The target is a KEOPS complex subunit from a Candidatus Jordarchaeia archaeon.

Target sequence: MVQIKASINIECQNQKQAEIITKSLTPDNKPLPENISIDMSFKGREVKIVVECICRIETFISTLDDILASICLTESLISLAER

Starting antibody Fv, with VH and VL each numbered sequentially: VH: QVQLQESGPGLVKPSETLSLTCTVSGGSSSIRGYYLGWIRQPPGKGLEWIGSIYGRGRTNYNPSLKSRVTISVDTSKNQFSLKMNSMTAADTAVYYCARDERFRISFSGFPPELYFDYWGQGTLVTVSS VL: QSALTQPPSVSGAPGQRVAISCTGSSANGGSFNFVHWYQQLPRTAPKLLIYGDDDRPSGVPDRFSGSQSGTSASLVITGLQPEDEADYFCQSREFGTGYAVFGTGTKVTVL

Predicted starting complex, target first:
Amino acid sequence: MVQIKASINIECQNQKQAEIITKSLTPDNKPLPENISIDMSFKGREVKIVVECICRIETFISTLDDILASICLTESLISLAER
Amino acid sequence: QVQLQESGPGLVKPSETLSLTCTVSGGSSSIRGYYLGWIRQPPGKGLEWIGSIYGRGRTNYNPSLKSRVTISVDTSKNQFSLKMNSMTAADTAVYYCARDERFRISFSGFPPELYFDYWGQGTLVTVSS
Amino acid sequence: QSALTQPPSVSGAPGQRVAISCTGSSANGGSFNFVHWYQQLPRTAPKLLIYGDDDRPSGVPDRFSGSQSGTSASLVITGLQPEDEADYFCQSREFGTGYAVFGTGTKVTVL
């Protein structure tokens, strides 16, 4: 078990997109293990995602992959809606 | 502009319960989606974090105070409250409510790193017989 | 929870550079825990001065900056002004619990 922290900053085109991405990253209703924290926020055009754990590296990578996949899907949907 | 205002009694007798309320107004003032905190400062001394609350009532308390502290939220009134039991002279302090600037989606587990960008002006609570 | 240690006071003349240290356990150091800084003018509420990795809220002059190395952090004030005379508090947290921890406070005196 190690302490792991990652911070992801995303600069959106405008505040509305930042809000949509942040609010669309709502997790499934599954509870997280007590040793993992996922915090998503926005301010202006910036989305900040902080993932922290006291865990194995493999668990952290899996968590991060799920978050990134959700961001990719959300960004694609925003892009389609704006076309 | 977001504004926070503490309200409650300025004088509490020993062994009684302190009850304070913070009203959040102005700007993007909704308390839903924000971490909210209570911090105190004894006269001439430093700051002590009492606890924080998020969402519909997820609380995190200073371990040294946890047994006598309750923080609650009323989103319909845009208010959150501090209740502290068994007050003593050592609890005499200025009590501040505070909120961070960022809207957050925060998941179960342990709370995120908090910092407080908006503060009330503080209310002095004196514990005296 | 242990408070973070700060010098009780520092002083400098107008225009000088002063630095305030903030030291504690490994939970307040490096990229794992940021150290945030607050300015408290006499008889007022604390005001956020530095947060995260040396970020400043709107309206805070760039003569205020923060840095972290290991389990130590510093607030640096360059071009010291009379209005900078105040108490300064660092704040971090205990990783894994989220308990906020404030520093002991430093009074800055402008000579």
């Amino acid at each position: 078990m190690v302490q792991i922290k990652a911070s992801i900053n995303i600069e959106c085109q405008n505040q509305k997109q930042a809000e949509i991405i942040t609010k669309s990253l709502t997790p499934d209703n599954k509870p997280l293990p007590e040793n993992i924290s996922i915090d998503m926020s926005f301010k202006g055009r910036e989305v900040k995602i902080v993932v922290e754990c006291i865990c194995r590296i493999e668990t952290f990578i899996s968590t991060l992959d799920d978050i990134l996949a959700s961001i990719c899907l959300t960004e694609s949907l925003i892009s389609l809606a704006e076309r | 502009q977001v504004q926070l205002q503490e309200s409650g009694p300025g004088l509490v007798k020993p062994s009684e319960t302190l009850s304070l309320t913070c009203t959040v107004s102005g700007g993007s003032s909704s308390i839903r989606g924000y971490y909210l905190g209570w911090i105190r400062q004894p006269p001439g001394k430093g700051l002590e974090w009492i606890g924080s609350i998020y969402g519909r009532g997820r609380t995190n308390y200073n371990p040294s105070l946890k047994s006598r502290v309750t923080i609650s939220v009323d989103t319909s009134k845009n208010q959150f409250s501090l209740k502290m039991n068994s007050m003593t002279a050592a609890d005499t302090a200025v009590y501040y409510c505070a909120r961070d600037e960022r809207f957050r989606i925060s998941f179960s587990g342990f709370p995120p790193e908090l910092y407080f960008d908006y503060w009330g002006q503080g209310t002095l609570v004196t514990v005296s017989s | 929870q242990s408070a973070l240690t700060q010098p009780p006071s520092v002083s400098g003349a107008p225009g000088q550079r002063v630095a305030i240290s903030c030291t504690g356990s490994s939970a307040n150091g490096g990229s794992f825990n940021f150290v945030h800084w607050y300015q408290q003018l006499p008889r007022t509420a604390p005001k956020l001065l530095i947060y995260g990795d040396d970020d400043r809220p709107s309206g805070v002059p760039d003569r205020f900056s923060g840095s972290q190395s290991g389990t130590s952090a510093s607030l640096v004030i360059t071009g010291l002004q009379p209005e900078d005379e105040a108490d300064y508090f660092c704040q971090s947290r205990e990783f894994g619990t989220g308990y906020a921890v404030f520093g002991t406070g430093t009074k800055v005196t402008v000579l």

All structures and mutation effects described here come from computational predictions, not from measurements.

The first design mutates F to L at position 107 of VH, in CDR-H3, and is predicted to bind more tightly. The phenylalanine lies against target T26, P27, L32, I38 and M40. Leucine touches only P27 and L32 but keeps the backbone hydrogen bond to I38, while neighboring VH S108 gains a hydrogen bond to target S37. A smaller hydrophobic side chain may let the loop settle more comfortably along the target strand. This design becomes the template, the sequence on which further mutations are made.

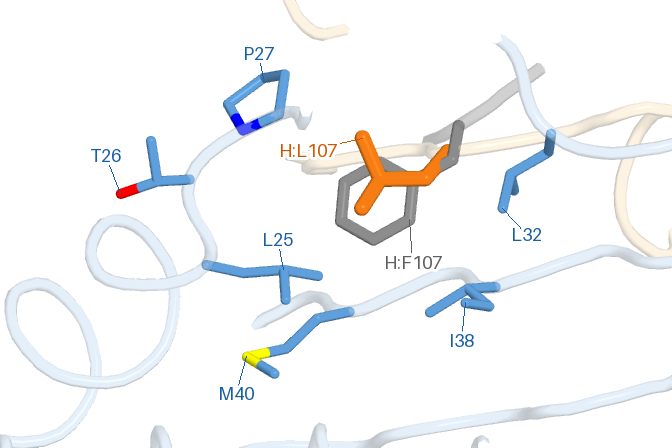
F to L at VH position 107 near target T26, P27, L32, I38 and M40, with the old side chain in gray, the new one in orange and target residues in blue. Dashes in these pictures mark polar contacts in a single prediction; the text goes by what most predictions agree on, which may be fewer bonds.

The second design changes I to F at position 105 of VH, and predicted affinity increases. In the template, isoleucine touches target T22 and forms a backbone hydrogen bond with M40. Phenylalanine gives up that bond but spreads across target E19, T22, K23, T26 and F42. Its broad ring probably suits this patch, where the nonpolar parts of helix side chains meet an aromatic strand residue.

The rest of the loop adjusts. VH R102 and F103 gain hydrogen bonds to the backbones of target E46 and F42, respectively, and VH R104 now rests on target S41. In exchange, VH F103 leaves target K23, and VH L107 loses its hold on target L32 and I38. The mutation joins the template.

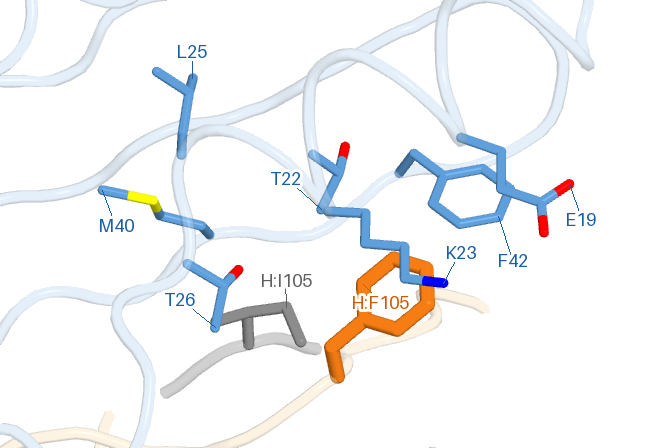
I to F at VH position 105, with target E19, T22, K23, T26, M40 and F42.

The third design combines R to P at position 104 of VH with F to N at position 34 of VL, and is predicted to destabilize the complex severely. In the template, VH R104 lies over target D39 and S41 and forms a salt bridge with D39, while VL F34, in CDR-L1, touches target K5. The mutant cannot be placed reliably on the target. Proline removes a charge and constrains the backbone, and asparagine removes an aromatic surface, so either could be responsible. Neither is kept.

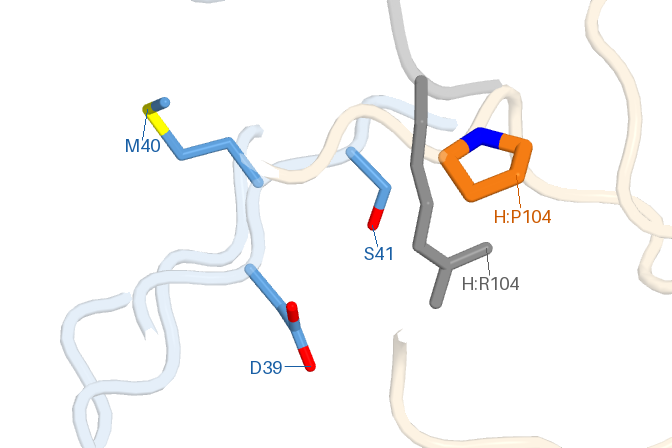
R to P at VH position 104, with target D39, M40 and S41.

The fourth design mutates G to L at position 96 of VL, in CDR-L3, and predicted affinity decreases sharply. Neither residue makes a consistent contact with the target. The losses appear elsewhere: VH R104 stops packing against target D39, VL F95 leaves target E52, and VH S108 loses a backbone hydrogen bond to target I38. The effect seems indirect, and the local contacts do not explain it. The template stays as it is.

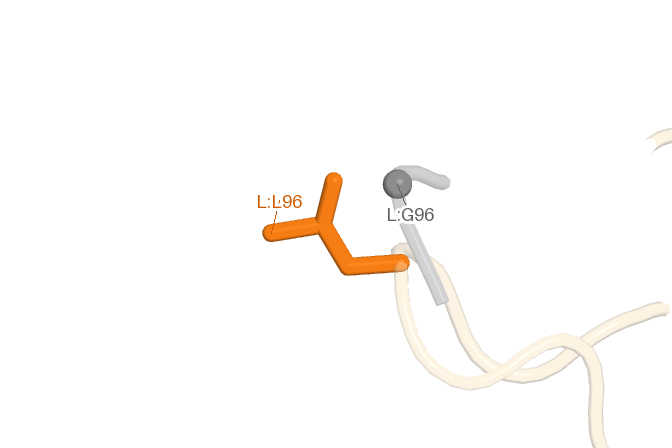
G to L at VL position 96, with no target residue near enough to be drawn.

In the fifth design, R to Q at position 102 of VH is predicted to diminish binding greatly. The arginine stretches along target S41, F42, K43 and K48, donates hydrogen bonds to S41 and the E46 backbone, and forms a salt bridge with E46. With glutamine, no dependable binding arrangement emerges. Glutamine can form hydrogen bonds, but it is shorter and neutral, and probably cannot sustain this network. Arginine stays.

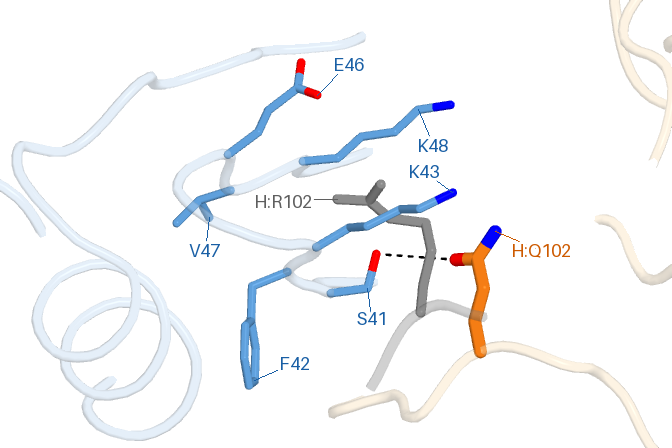
R to Q at VH position 102, with target S41, F42, K43, E46 and K48.

The sixth design pairs F to V at position 103 of VH with G to L at position 96 of VL, and is predicted to bind far more weakly. Valine preserves both the packing and the backbone hydrogen bond with target F42, and VL L96 reaches target I54. VH F105 regains its backbone bond to target M40 but leaves E19, and VH S108 loses its backbone bond to target I38. Since the VL mutation alone is already damaging on this template, the result says little about valine. Both mutations are dropped.

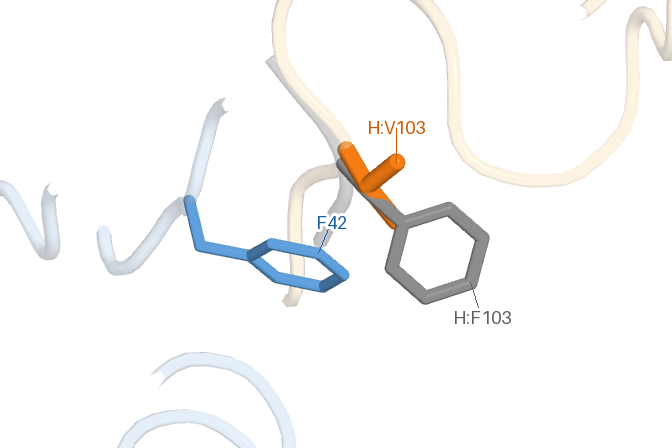
F to V at VH position 103, beside target F42.

The seventh design changes E to Q at position 101 and F to R at position 110, both in VH, and predicted affinity decreases steeply. VH E101 forms a salt bridge with target K43. VH F110 covers target N35, I36, S37 and E52, and its backbone bonds to S37. The mutant's placement is too uncertain to reveal new contacts. Both changes make the loop more positive, which may be unfavorable near the target's lysines, but their effects cannot be separated. The template is unchanged.

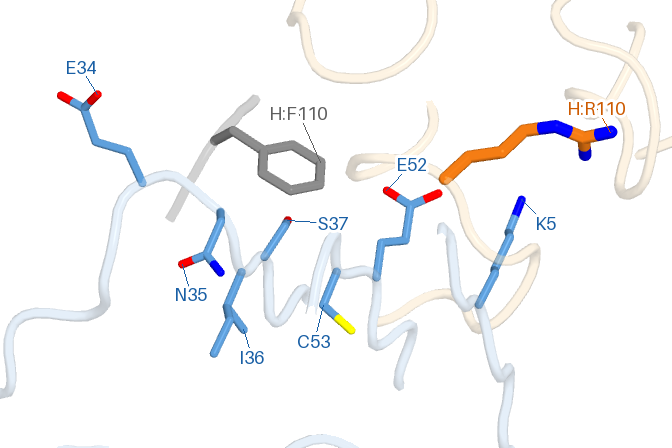
F to R at VH position 110, with the variant laid onto the template's pose near target N35, I36, S37 and E52.

The eighth design combines F to N at position 110 of VH with Y to D at position 51 of VL, and is predicted to stabilize the complex. Asparagine sheds the ring's packing but retains the backbone hydrogen bond to target S37. In the VL framework, Y51 only grazes target K43, and the aspartate has no lasting target contact. Salt bridges appear elsewhere, from VH D117 to target K43 and from VL D53 to target K48, although VH S108 loses its backbone bond to target I38. Better charge pairing may explain the gain, but neither mutation can be credited alone. Both enter the template.

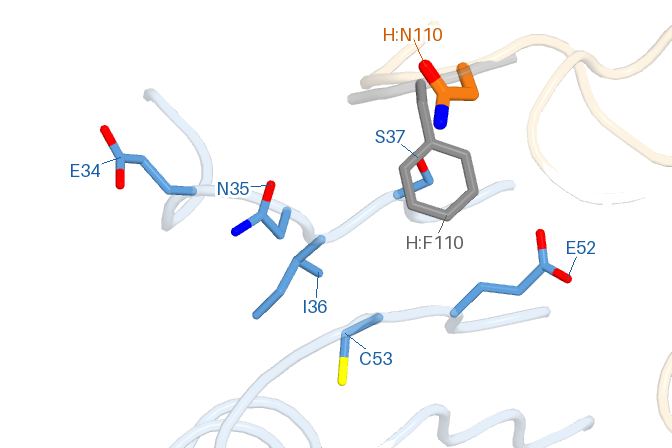
F to N at VH position 110, with target N35, I36, S37 and E52.

The ninth design mutates D to N at position 53 of VL, in CDR-L2, and predicted affinity is about the same. The neutral amide loses the salt bridge to target K48, while VH N110 gains a hydrogen bond to target S37. Either these changes offset each other or this bridge contributes little. The template keeps aspartate.

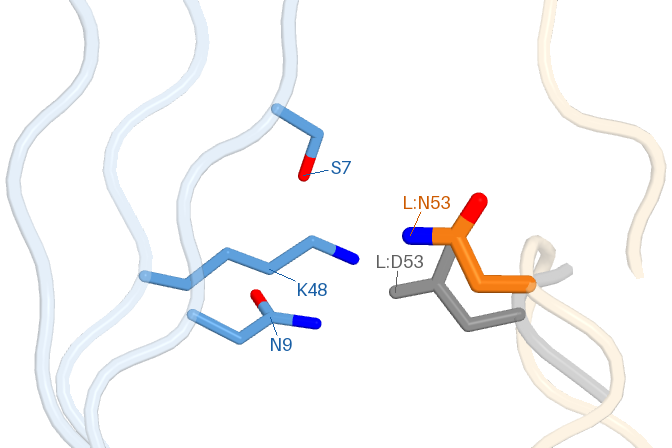
D to N at VL position 53, with target S7, N9 and K48.

In the tenth design, G to L at position 109 of VH is predicted to destabilize the complex strongly. Glycine sits just within reach of target L32, I36 and S37. Leucine finds no stable contact, and the antibody shifts on the target. VH L107 picks up target P27 and L32, and VH F105 bonds to the backbone of target M40 but leaves E19. The bridge from VH D117 to target K43 and the contact of VL F34 with target K5 also disappear. The loop may need glycine's small size or backbone freedom here, and the template retains it.

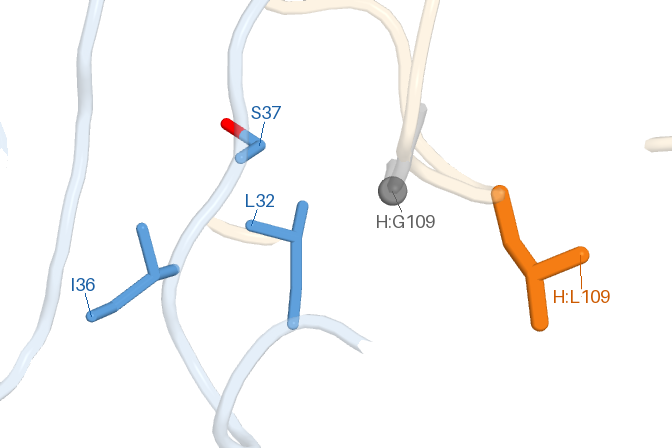
G to L at VH position 109, with target L32, I36 and S37.

The eleventh design changes G to P at position 29 of VL, and predicted binding is essentially unchanged. Neither residue engages the target consistently, though VL D54 gains a hydrogen bond to target N9. This part of CDR-L1 appears to tolerate a stiffer backbone without benefiting from it. The mutation is not carried forward.

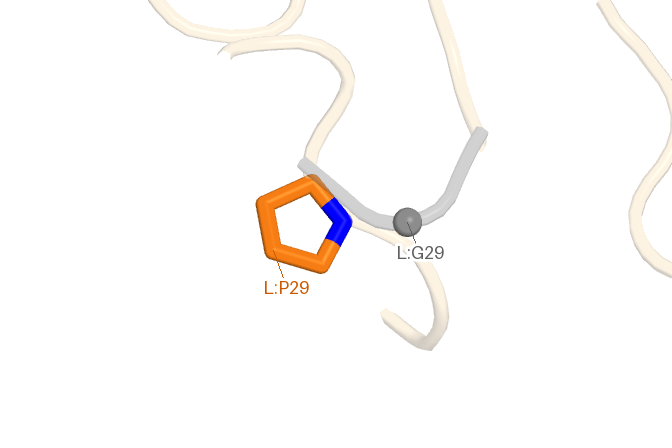
G to P at VL position 29, with no target residue close enough to show.

The twelfth design mutates E to T at position 101 of VH and is predicted to bind much more weakly. Threonine still touches target K43 but cannot form glutamate's salt bridge. This single mutation suggests that the negative charge matters, which also fits the seventh design, where glutamine occupies this position. Glutamate remains.

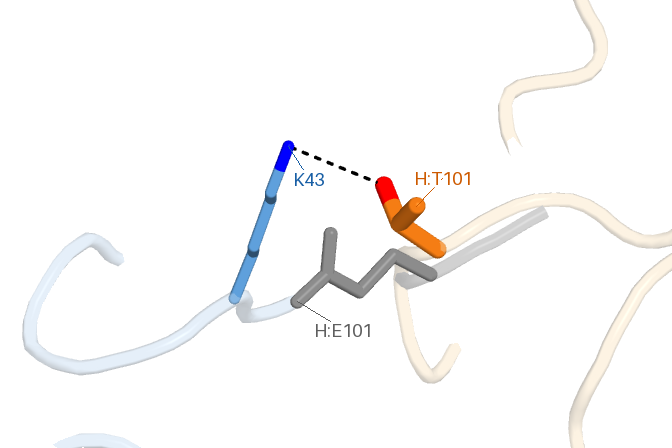
E to T at VH position 101, beside target K43.

The thirteenth design makes G to L at position 96 of VL on the current template, and predicted affinity holds about level. Leucine adds a contact with target I54 that glycine lacks, and VH N110 gains a hydrogen bond to target S37. The same mutation is very costly in the fourth design, which lacks VH N110 and VL D51, so its effect appears to depend on the surrounding sequence. It is not adopted.

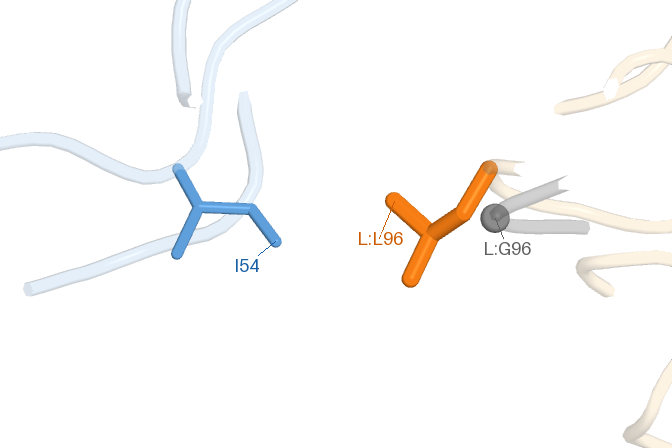
G to L at VL position 96, beside target I54.

The fourteenth design changes D to L at position 55 of VL, in CDR-L2, and is predicted to bind about as tightly as the template. Aspartate sits near the similarly charged target E46, whereas leucine packs against it. The repulsion may be mild, or a nonpolar group beside a carboxylate may offer little in return. The template keeps aspartate.

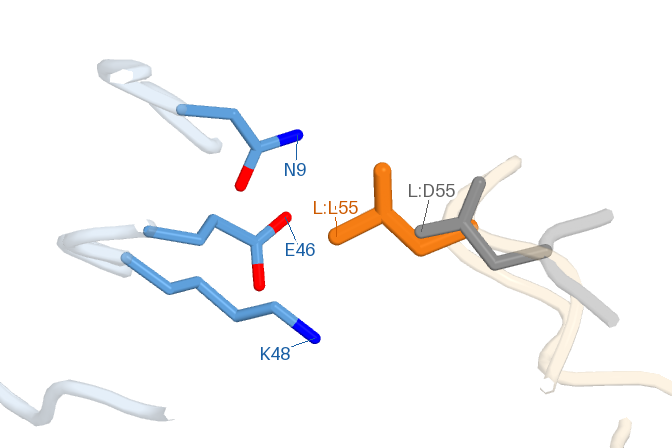
D to L at VL position 55, with target N9, E46 and K48.

The fifteenth design pairs F to T at position 103 with R to S at position 104, both in VH, and is predicted to diminish binding markedly. In the template, VH F103 packs against target F42 and bonds to its backbone, while VH R104 engages target D39 and S41. No trustworthy complex is modelled for the mutant. Small polar residues probably replace neither the ring nor the salt bridge, though the loss cannot be assigned to one position. Both are discarded.

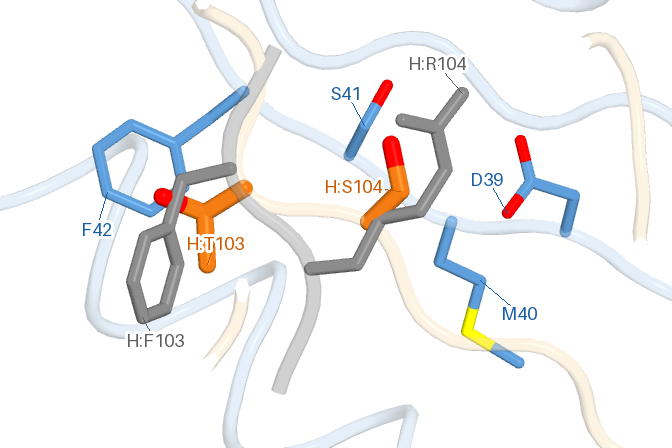
F to T at VH position 103 and R to S at VH position 104, with target D39, M40, S41 and F42.

The sixteenth design makes R to Q at position 102 of VH on the current template, and predicted affinity decreases greatly. Arginine holds its network with target S41, F42, K43 and E46 despite lying against the positive K48. Glutamine again leaves the antibody without a reliable placement, so the preference for arginine holds on both templates. The mutation is dropped.

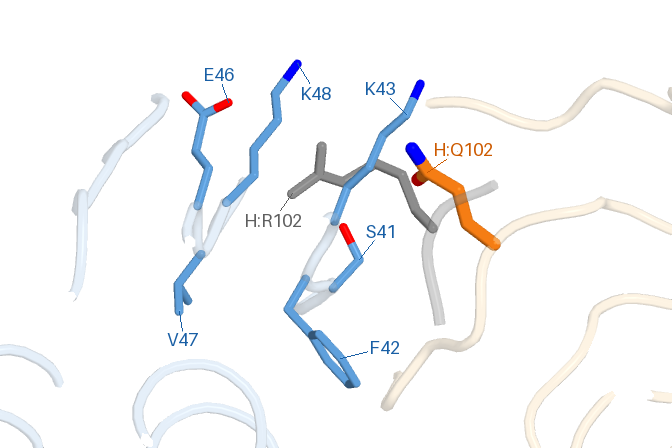
R to Q at VH position 102, among target S41, F42, K43, E46, V47 and K48.

The best design overall is the eighth. It carries I to F at position 105, F to L at position 107 and F to N at position 110 of VH, plus Y to D at position 51 of VL. It is predicted to bind far more tightly than the starting antibody, with moderate confidence in the modelled interface.

Final sequence: VH: QVQLQESGPGLVKPSETLSLTCTVSGGSSSIRGYYLGWIRQPPGKGLEWIGSIYGRGRTNYNPSLKSRVTISVDTSKNQFSLKMNSMTAADTAVYYCARDERFRFSLSGNPPELYFDYWGQGTLVTVSS VL: QSALTQPPSVSGAPGQRVAISCTGSSANGGSFNFVHWYQQLPRTAPKLLIDGDDDRPSGVPDRFSGSQSGTSASLVITGLQPEDEADYFCQSREFGTGYAVFGTGTKVTVL

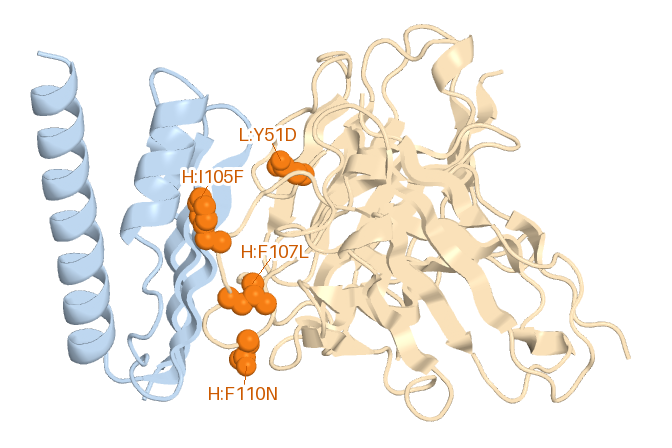
The whole final complex, with the target in pale blue, the antibody in pale orange and side chains that differ from the start as orange spheres.

For this target, the predictions favor a CDR-H3 that runs along the strand from target S37 to K43 and matches its charges. The clearest preferences are glutamate at VH 101 for target K43 and arginine at VH 102 for target S41 and E46. VH F103 against target F42 and VH R104 against target D39 also look worth keeping, although they are changed only in double mutants. A large aromatic ring is favored at VH 105, against the target helix and F42. Further along, smaller residues fare well: leucine at VH 107, despite having no steady contact in the final model, glycine at VH 109, and asparagine at VH 110 when paired with aspartate at VL 51.

Around this core, VH E113, VL F32 and VL F34 meet target K5, VH D117 pairs with target K43, and VL R93 pairs with target E52. The mutations at VL 29, 53 and 55 make little predicted difference. The predictions argue against neutralizing VH 101 or 102, adding bulk at VH 109, or placing leucine at VL 96, where it is neutral at best.